Target, a DGC domain protein from Methanobrevibacter: MVEEKISLAACNGMSATGLISRVAVADLIDEDEKLISICITATSTDKPAFVKLIKKYPVLGVNGCNNNCVGHILKTKGVDIVGDIDVLSELNDVHCHPKNVARLDEVGEEAVDIIKNKIYEKIRNLD

Starting binder, a 65-residue minibinder: SNPEQLREFREAVDRILADPKLDPEDKVSRINQLLTEAILYANPETAEKMMDVAAEAVEKLLDQN

Folding the sequences together gives this model.
Amino acid sequence: MVEEKISLAACNGMSATGLISRVAVADLIDEDEKLISICITATSTDKPAFVKLIKKYPVLGVNGCNNNCVGHILKTKGVDIVGDIDVLSELNDVHCHPKNVARLDEVGEEAVDIIKNKIYEKIRNLD
Amino acid sequence: SNPEQLREFREAVDRILADPKLDPEDKVSRINQLLTEAILYANPETAEKMMDVAAEAVEKLLDQN
């Protein structure tokens, strides 16, 4: 269990893995008050409220693919993420291939569960 | 281009702000998640207004801590 709060910054892309990223984070912040959601798109606008938030707690990136767009955006704001998850790579490793970009189907629900577990696994390994 | 979209977003933020069971940081987290989802389906002008609404709410909540 996490003793300190951790921020999660999900990919905001329109791909199937972007959807999985957003849903996994949405589920986790509903289930665990130690986890804080970061809106990466809003952070990119440099509005002070969003920039203050990214500096408050360690940030884990949840990227839809291996480009680490979340990490690159946060770096431009002076934040080094403490880790990242490449959702596409993680799902490929277990042969889970969600294809729906708009709605969560049965394969997508399975993918969300896998990614939620990977997020906690990554958090446990931060030290 | 969609005043109804912005109105619905503002109402959703207000419901989060009014929820007595949520502490300020939990409210921040839920507003950010709501924003993340809402801007995907908004034109740039509406999305900017949504981000302004959220920024004002988040700023006030962060100052409570």

The site centres on a target strand, Leu35 to Ile38, whose backbone is open to hydrogen bonding. Around it lie the target's nonpolar Ala26, Ile29, Ala42, Phe50 and Leu53, and a charged rim that includes Lys5, Glu33, Lys47, Lys52 and Lys56. The binder meets this surface mainly with its second and third helices. All structures and binding effects described here are computed rather than measured. Each round is compared with the parent sequence, the best design up to that point.

Round 1 makes the substitution M51D, and predicted binding is sharply reduced. In the parent sequence, Met51 of helix 3 rests against the target's Ala42, Thr45 and Lys47. The variant cannot be placed reliably on the target, so its contacts are unknown. A short, charged side chain probably fills this space poorly and is costly to strip of water.

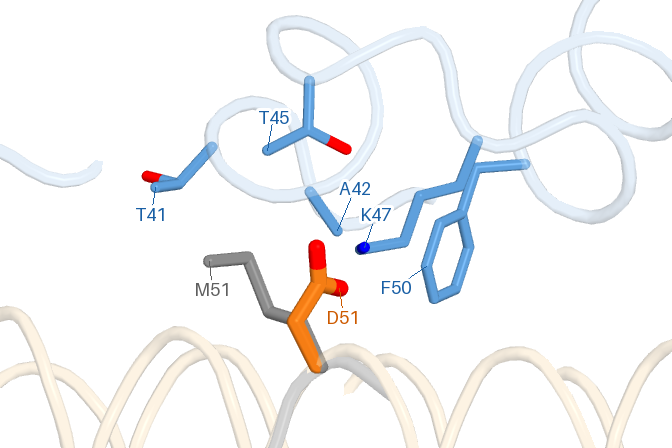
M51D laid onto the parent's pose near target Ala42, Thr45 and Lys47, with the old side chain gray, the new one orange and target residues blue. In every panel, a dashed line is a polar contact in that particular model; some don't hold up in repeat predictions, and the text doesn't count them.

In round 2, E48N leaves predicted binding essentially unchanged. The binder's Glu48, on helix 3, forms a salt bridge with target Lys47, which asparagine only grazes. The bridge from binder Glu59 to target Lys52 also lapses. These ion pairs seem to add little, perhaps because water competes for them, and the parent sequence is kept.

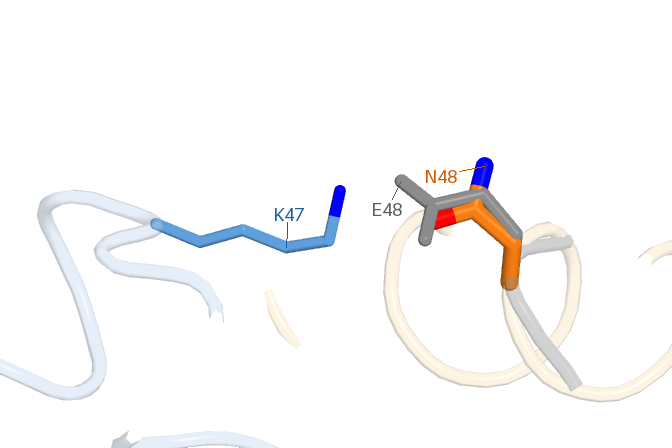
E48N beside target Lys47.

Round 3 introduces Q33V, and predicted binding is improved. Gln33, on binder helix 2, touches target Ala26 and hydrogen bonds to target Ser37 and the backbone of Arg22. Valine gives up those bonds and settles against the target's Ala26 and Ile29, while binder Leu62 gains contact with target Leu53. A compact nonpolar group apparently suits this patch better than an amide, whose hydrogen bonds may only repay those it loses to water. Q33V is carried forward.

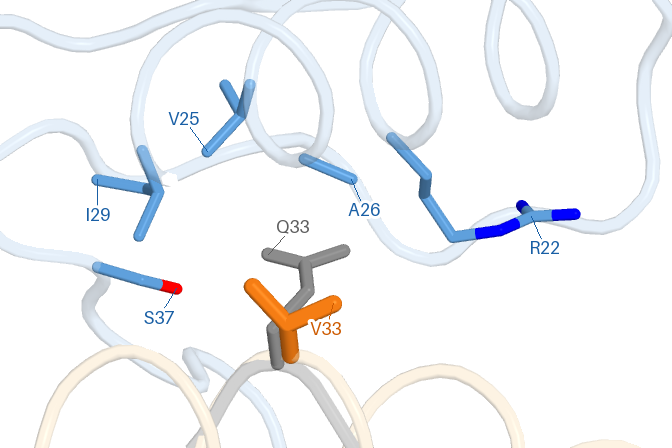
Q33V among target Arg22, Ala26, Ile29 and Ser37.

With E25D + D26S in round 4, predicted binding is again improved. Both positions lie early in binder helix 2. Asp25 keeps the glutamate's salt bridges to target Lys5 and Lys56 and its hydrogen bond to Tyr57, and adds contact with target Ile36. Binder Asp26 sits near the like charge of target Glu33, which the neutral serine scarcely reaches. A closer fit, less repulsion or both could account for the gain, and the pair enters the parent sequence.

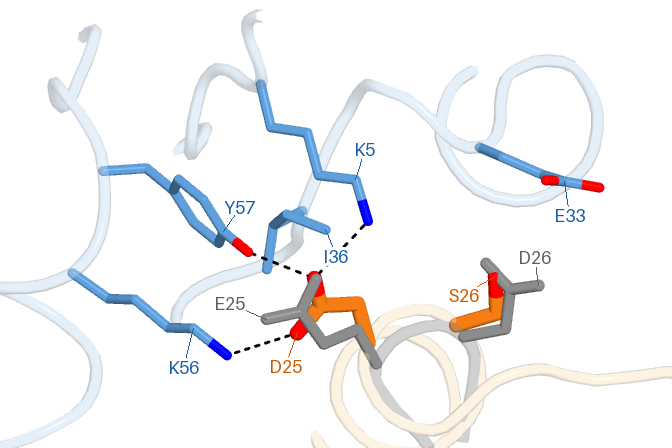
E25D + D26S with target Lys5, Glu33, Ile36, Lys56 and Tyr57.

Round 5 tests E59Q, with predicted binding about the same. On binder helix 3, the salt bridge from Glu59 to target Lys52 gives way to a contact between glutamine and target Ala49. The charge appears dispensable here, but the substitution offers no advantage and is not kept.

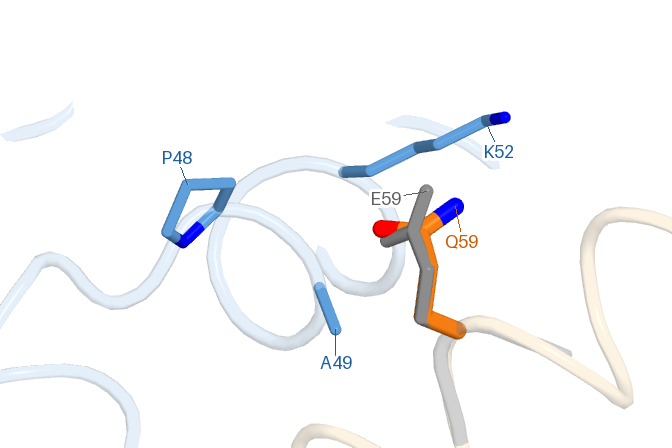
E59Q near target Pro48, Ala49 and Lys52.

D25N follows in round 6, and predicted binding is greatly reduced. Asparagine preserves the aspartate's contacts with target Ile36 and Tyr57, including the hydrogen bond to the tyrosine, but loses the salt bridges to target Lys5 and Lys56. Because the two side chains are nearly the same shape, the comparison points to negative charge as the important property at binder position 25.

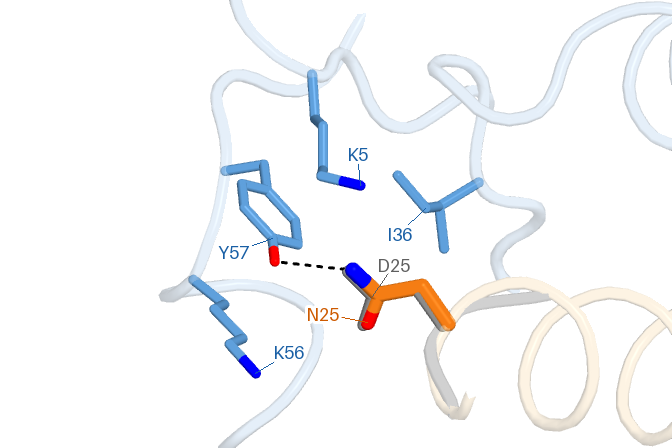
D25N facing target Lys5, Ile36, Lys56 and Tyr57.

In round 7, V33Y reduces predicted binding. Tyrosine still meets target Ala26 but exchanges the valine's contact with Ile29 for one with Arg22, and binder Thr36 loses its hold on target Asn12. Like the earlier glutamine, the longer side chain misses target Ile29, which suggests that this patch rewards a close local fit more than size.

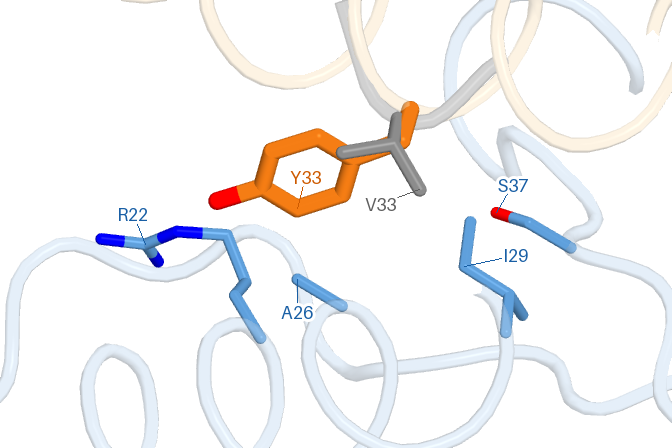
V33Y beside target Arg22, Ala26 and Ile29.

Round 8 combines I39Y + E48Q, and predicted binding is strongly reduced. On binder helix 2, Tyr39 touches target Thr41 as isoleucine does, but the binder's Thr36 and Leu40 both part from target Asn12. Gln48 loses the salt bridge to target Lys47 and finds no lasting partner. Since losing that bridge is tolerated in round 2, the bulky tyrosine is the likelier cause, although it is not tested alone.

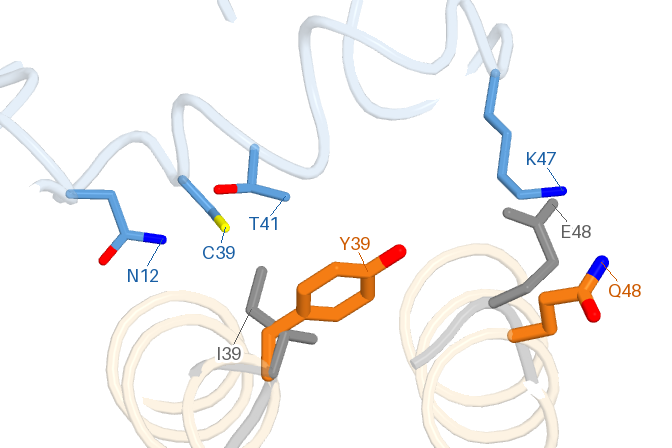
I39Y + E48Q with target Asn12, Thr41 and Lys47.

For N32Y + L62Q, in round 9, predicted binding is greatly reduced. In the parent sequence, Asn32 of helix 2 hydrogen bonds to the backbone of target Ser37 and lies against Cys39, while Leu62 of helix 3 covers target Lys52 and Leu53. No dependable bound arrangement emerges for the variant. A large ring may crowd the strand, and glutamine may weaken a nonpolar contact, but the effects cannot be separated.

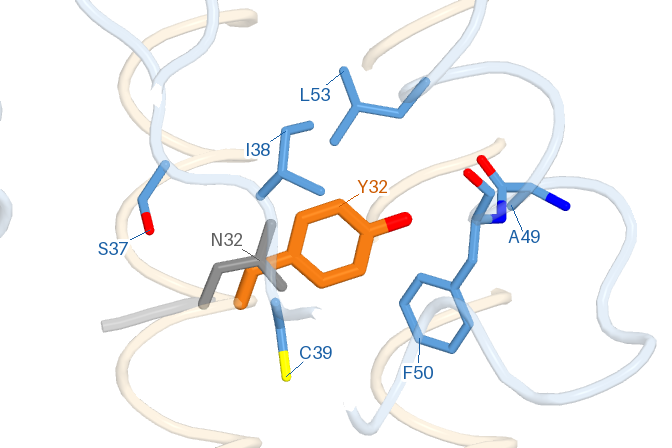
N32Y near target Ser37, Ile38, Cys39 and Phe50.

Round 10 brings I39W + L40H, which reduces predicted binding. Binder Trp39 retains the contact with target Thr41. Next to it on helix 2, Leu40 lies against the target's Asn12, Met14 and Arg22, whereas histidine hydrogen bonds to Asn12 and Arg22 and leaves Met14. Binder Glu48 and Ala55 also lose touch with target Lys47. The new hydrogen bonds evidently do not offset the pair's cost, which may come from added bulk or lost nonpolar contact.

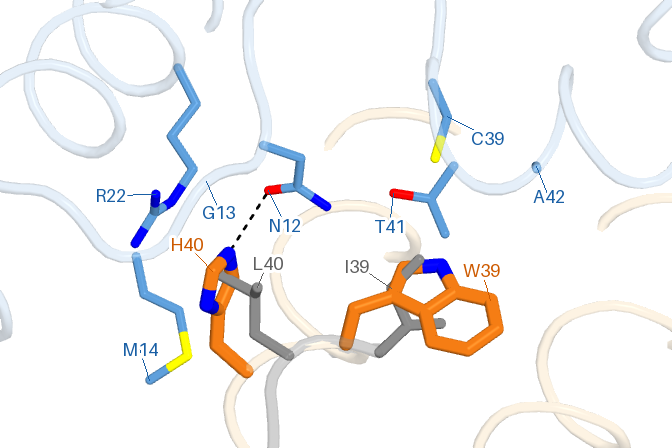
I39W + L40H among target Asn12, Met14, Arg22 and Thr41.

In round 11, D25P + E59R sharply reduces predicted binding, and the modelled complex is too uncertain to read. Proline removes the binder carboxylate that pairs with target Lys5 and Lys56, and arginine puts a positive charge where Glu59 pairs with target Lys52. Round 6 suggests that the first loss could suffice, though repulsion may add to it.

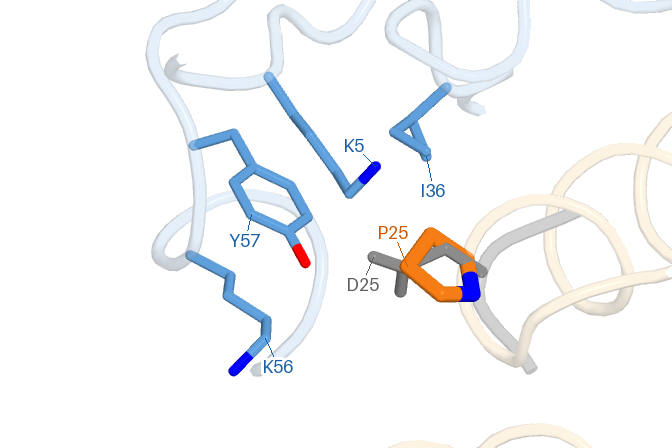
D25P with target Lys5, Ile36, Lys56 and Tyr57.

Round 12 makes L35V, and predicted binding is effectively unchanged. Leu35 of binder helix 2 spans target Cys39 and Phe50, while valine reaches only Cys39. Nearby, binder Asn32 moves its hydrogen bond from the backbone of target Ser37 to that of Cys39. The lost reach seems either unimportant or compensated, and the parent sequence keeps leucine.

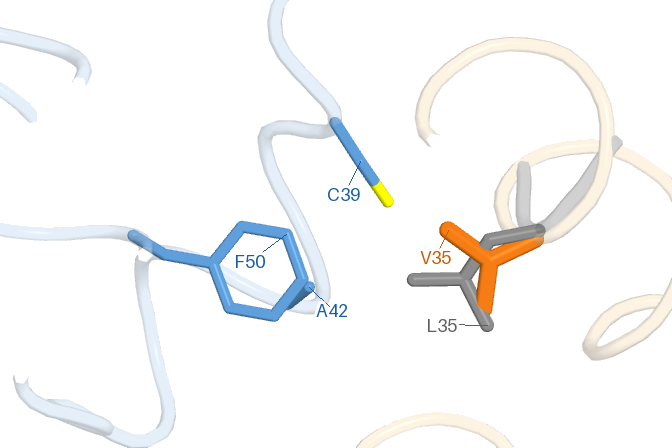
L35V near target Cys39, Ala42 and Phe50.

With A55Y in round 13, predicted binding is severely reduced. The methyl group of Ala55, on binder helix 3, fits against target Lys47 and Phe50. The variant has no trustworthy placement on the target, plausibly because a tyrosine ring cannot fit where the two surfaces approach so closely.

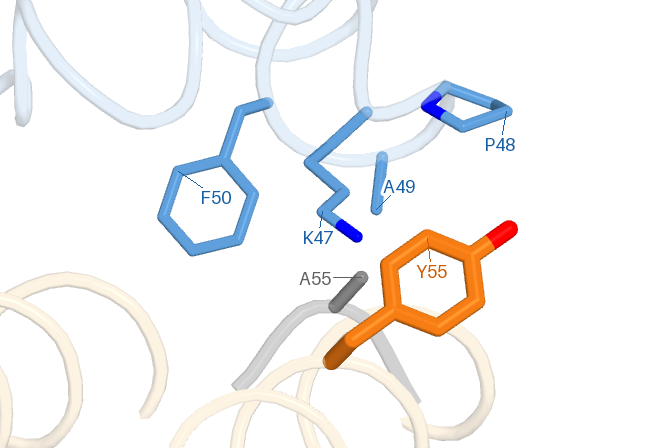
A55Y beside target Lys47, Pro48, Ala49 and Phe50.

Round 14 pairs D25F + A55D, and predicted binding is again greatly reduced. Binder Phe25 lies against target Lys5, Ile36 and Tyr57 but cannot form the aspartate's salt bridges. Binder Asp55 keeps the alanine's neighbours and adds a hydrogen bond to the backbone of target Ala49, yet brings a charge up to the ring of Phe50. Either could be costly: one removes a well-paired charge, and the other places a charge against nonpolar surface.

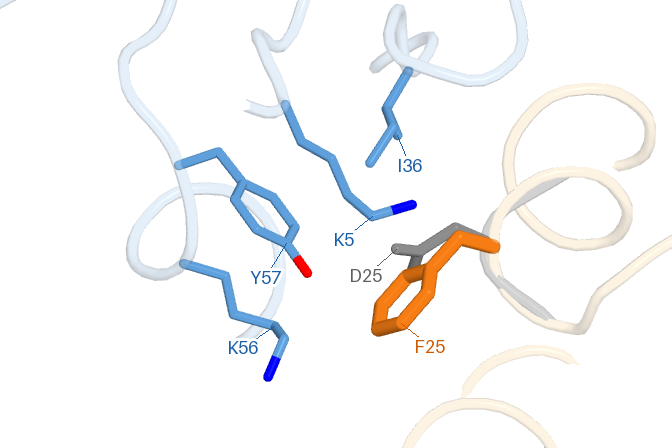
D25F among target Lys5, Ile36, Lys56 and Tyr57.

In round 15, D23S + M51I improves predicted binding. Asp23, in a binder loop, lies near target Glu33, and serine removes this like-charge pairing while making almost no contact. Binder Ile51 meets the same target residues as methionine, Ala42, Thr45 and Lys47, with a less flexible side chain. Binder Asn32 shifts its hydrogen bond to the backbone of target Cys39, and the bridge from binder Glu48 to target Lys47 lapses. Less repulsion and a more rigid nonpolar contact are both plausible contributors, and both substitutions are carried forward.

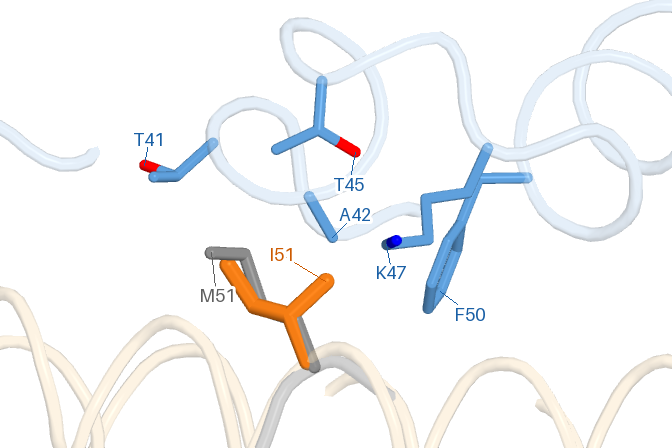
M51I with target Ala42, Thr45, Lys47 and Phe50.

Round 16 tests L35F + L40F, and predicted binding is reduced. Binder Phe35 keeps target Cys39 but trades Phe50 for Thr41 and Ala42, while binder Ile51 loses its own contact with Ala42. Binder Phe40 has the same target partners as leucine: Asn12, Met14 and Arg22. The rings may disturb their neighbours' fit, but the contacts do not show which is responsible.

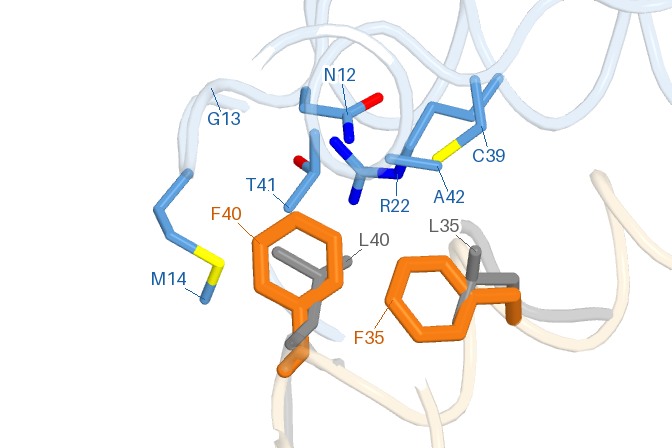
L35F + L40F near target Asn12, Met14, Arg22, Cys39, Thr41 and Ala42.

The best design is that of round 15, which carries D23S + E25D + D26S + Q33V + M51I and has greatly improved predicted binding over the start: SNPEQLREFREAVDRILADPKLSPDSKVSRINVLLTEAILYANPETAEKMIDVAAEAVEKLLDQN

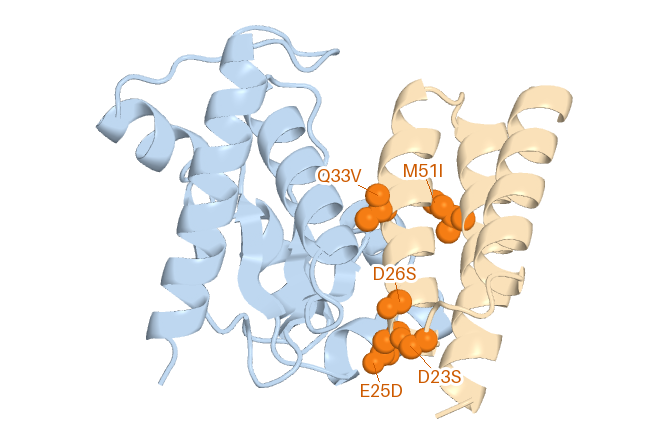
The whole final complex, with the target pale blue, the binder pale orange and the side chains that differ from the start as orange spheres.

Against this target, the predictions favor a carboxylate at binder position 25, aspartate in the best design, between target Lys5 and Lys56. They favor compact aliphatic groups across the nonpolar surface: valine at 33 against target Ala26 and Ile29, isoleucine at 51 against target Ala42 and Thr45, and alanine at 55 beside target Phe50. The best binder also keeps Asn32 bonded to the target backbone, retains Ile39, Leu40 and Leu62, and has neutral serines at 23 and 26 near target Glu33, although the evidence for these comes from paired substitutions. Binder position 35 accepts leucine or valine, and the acid at either 48 or 59 can be neutralized with little predicted effect. The changes to avoid are loss of the charge at 25, an acid at 51, and large aromatic rings at 33 and 55, with similar rings suspect elsewhere along the contact face of helix 2.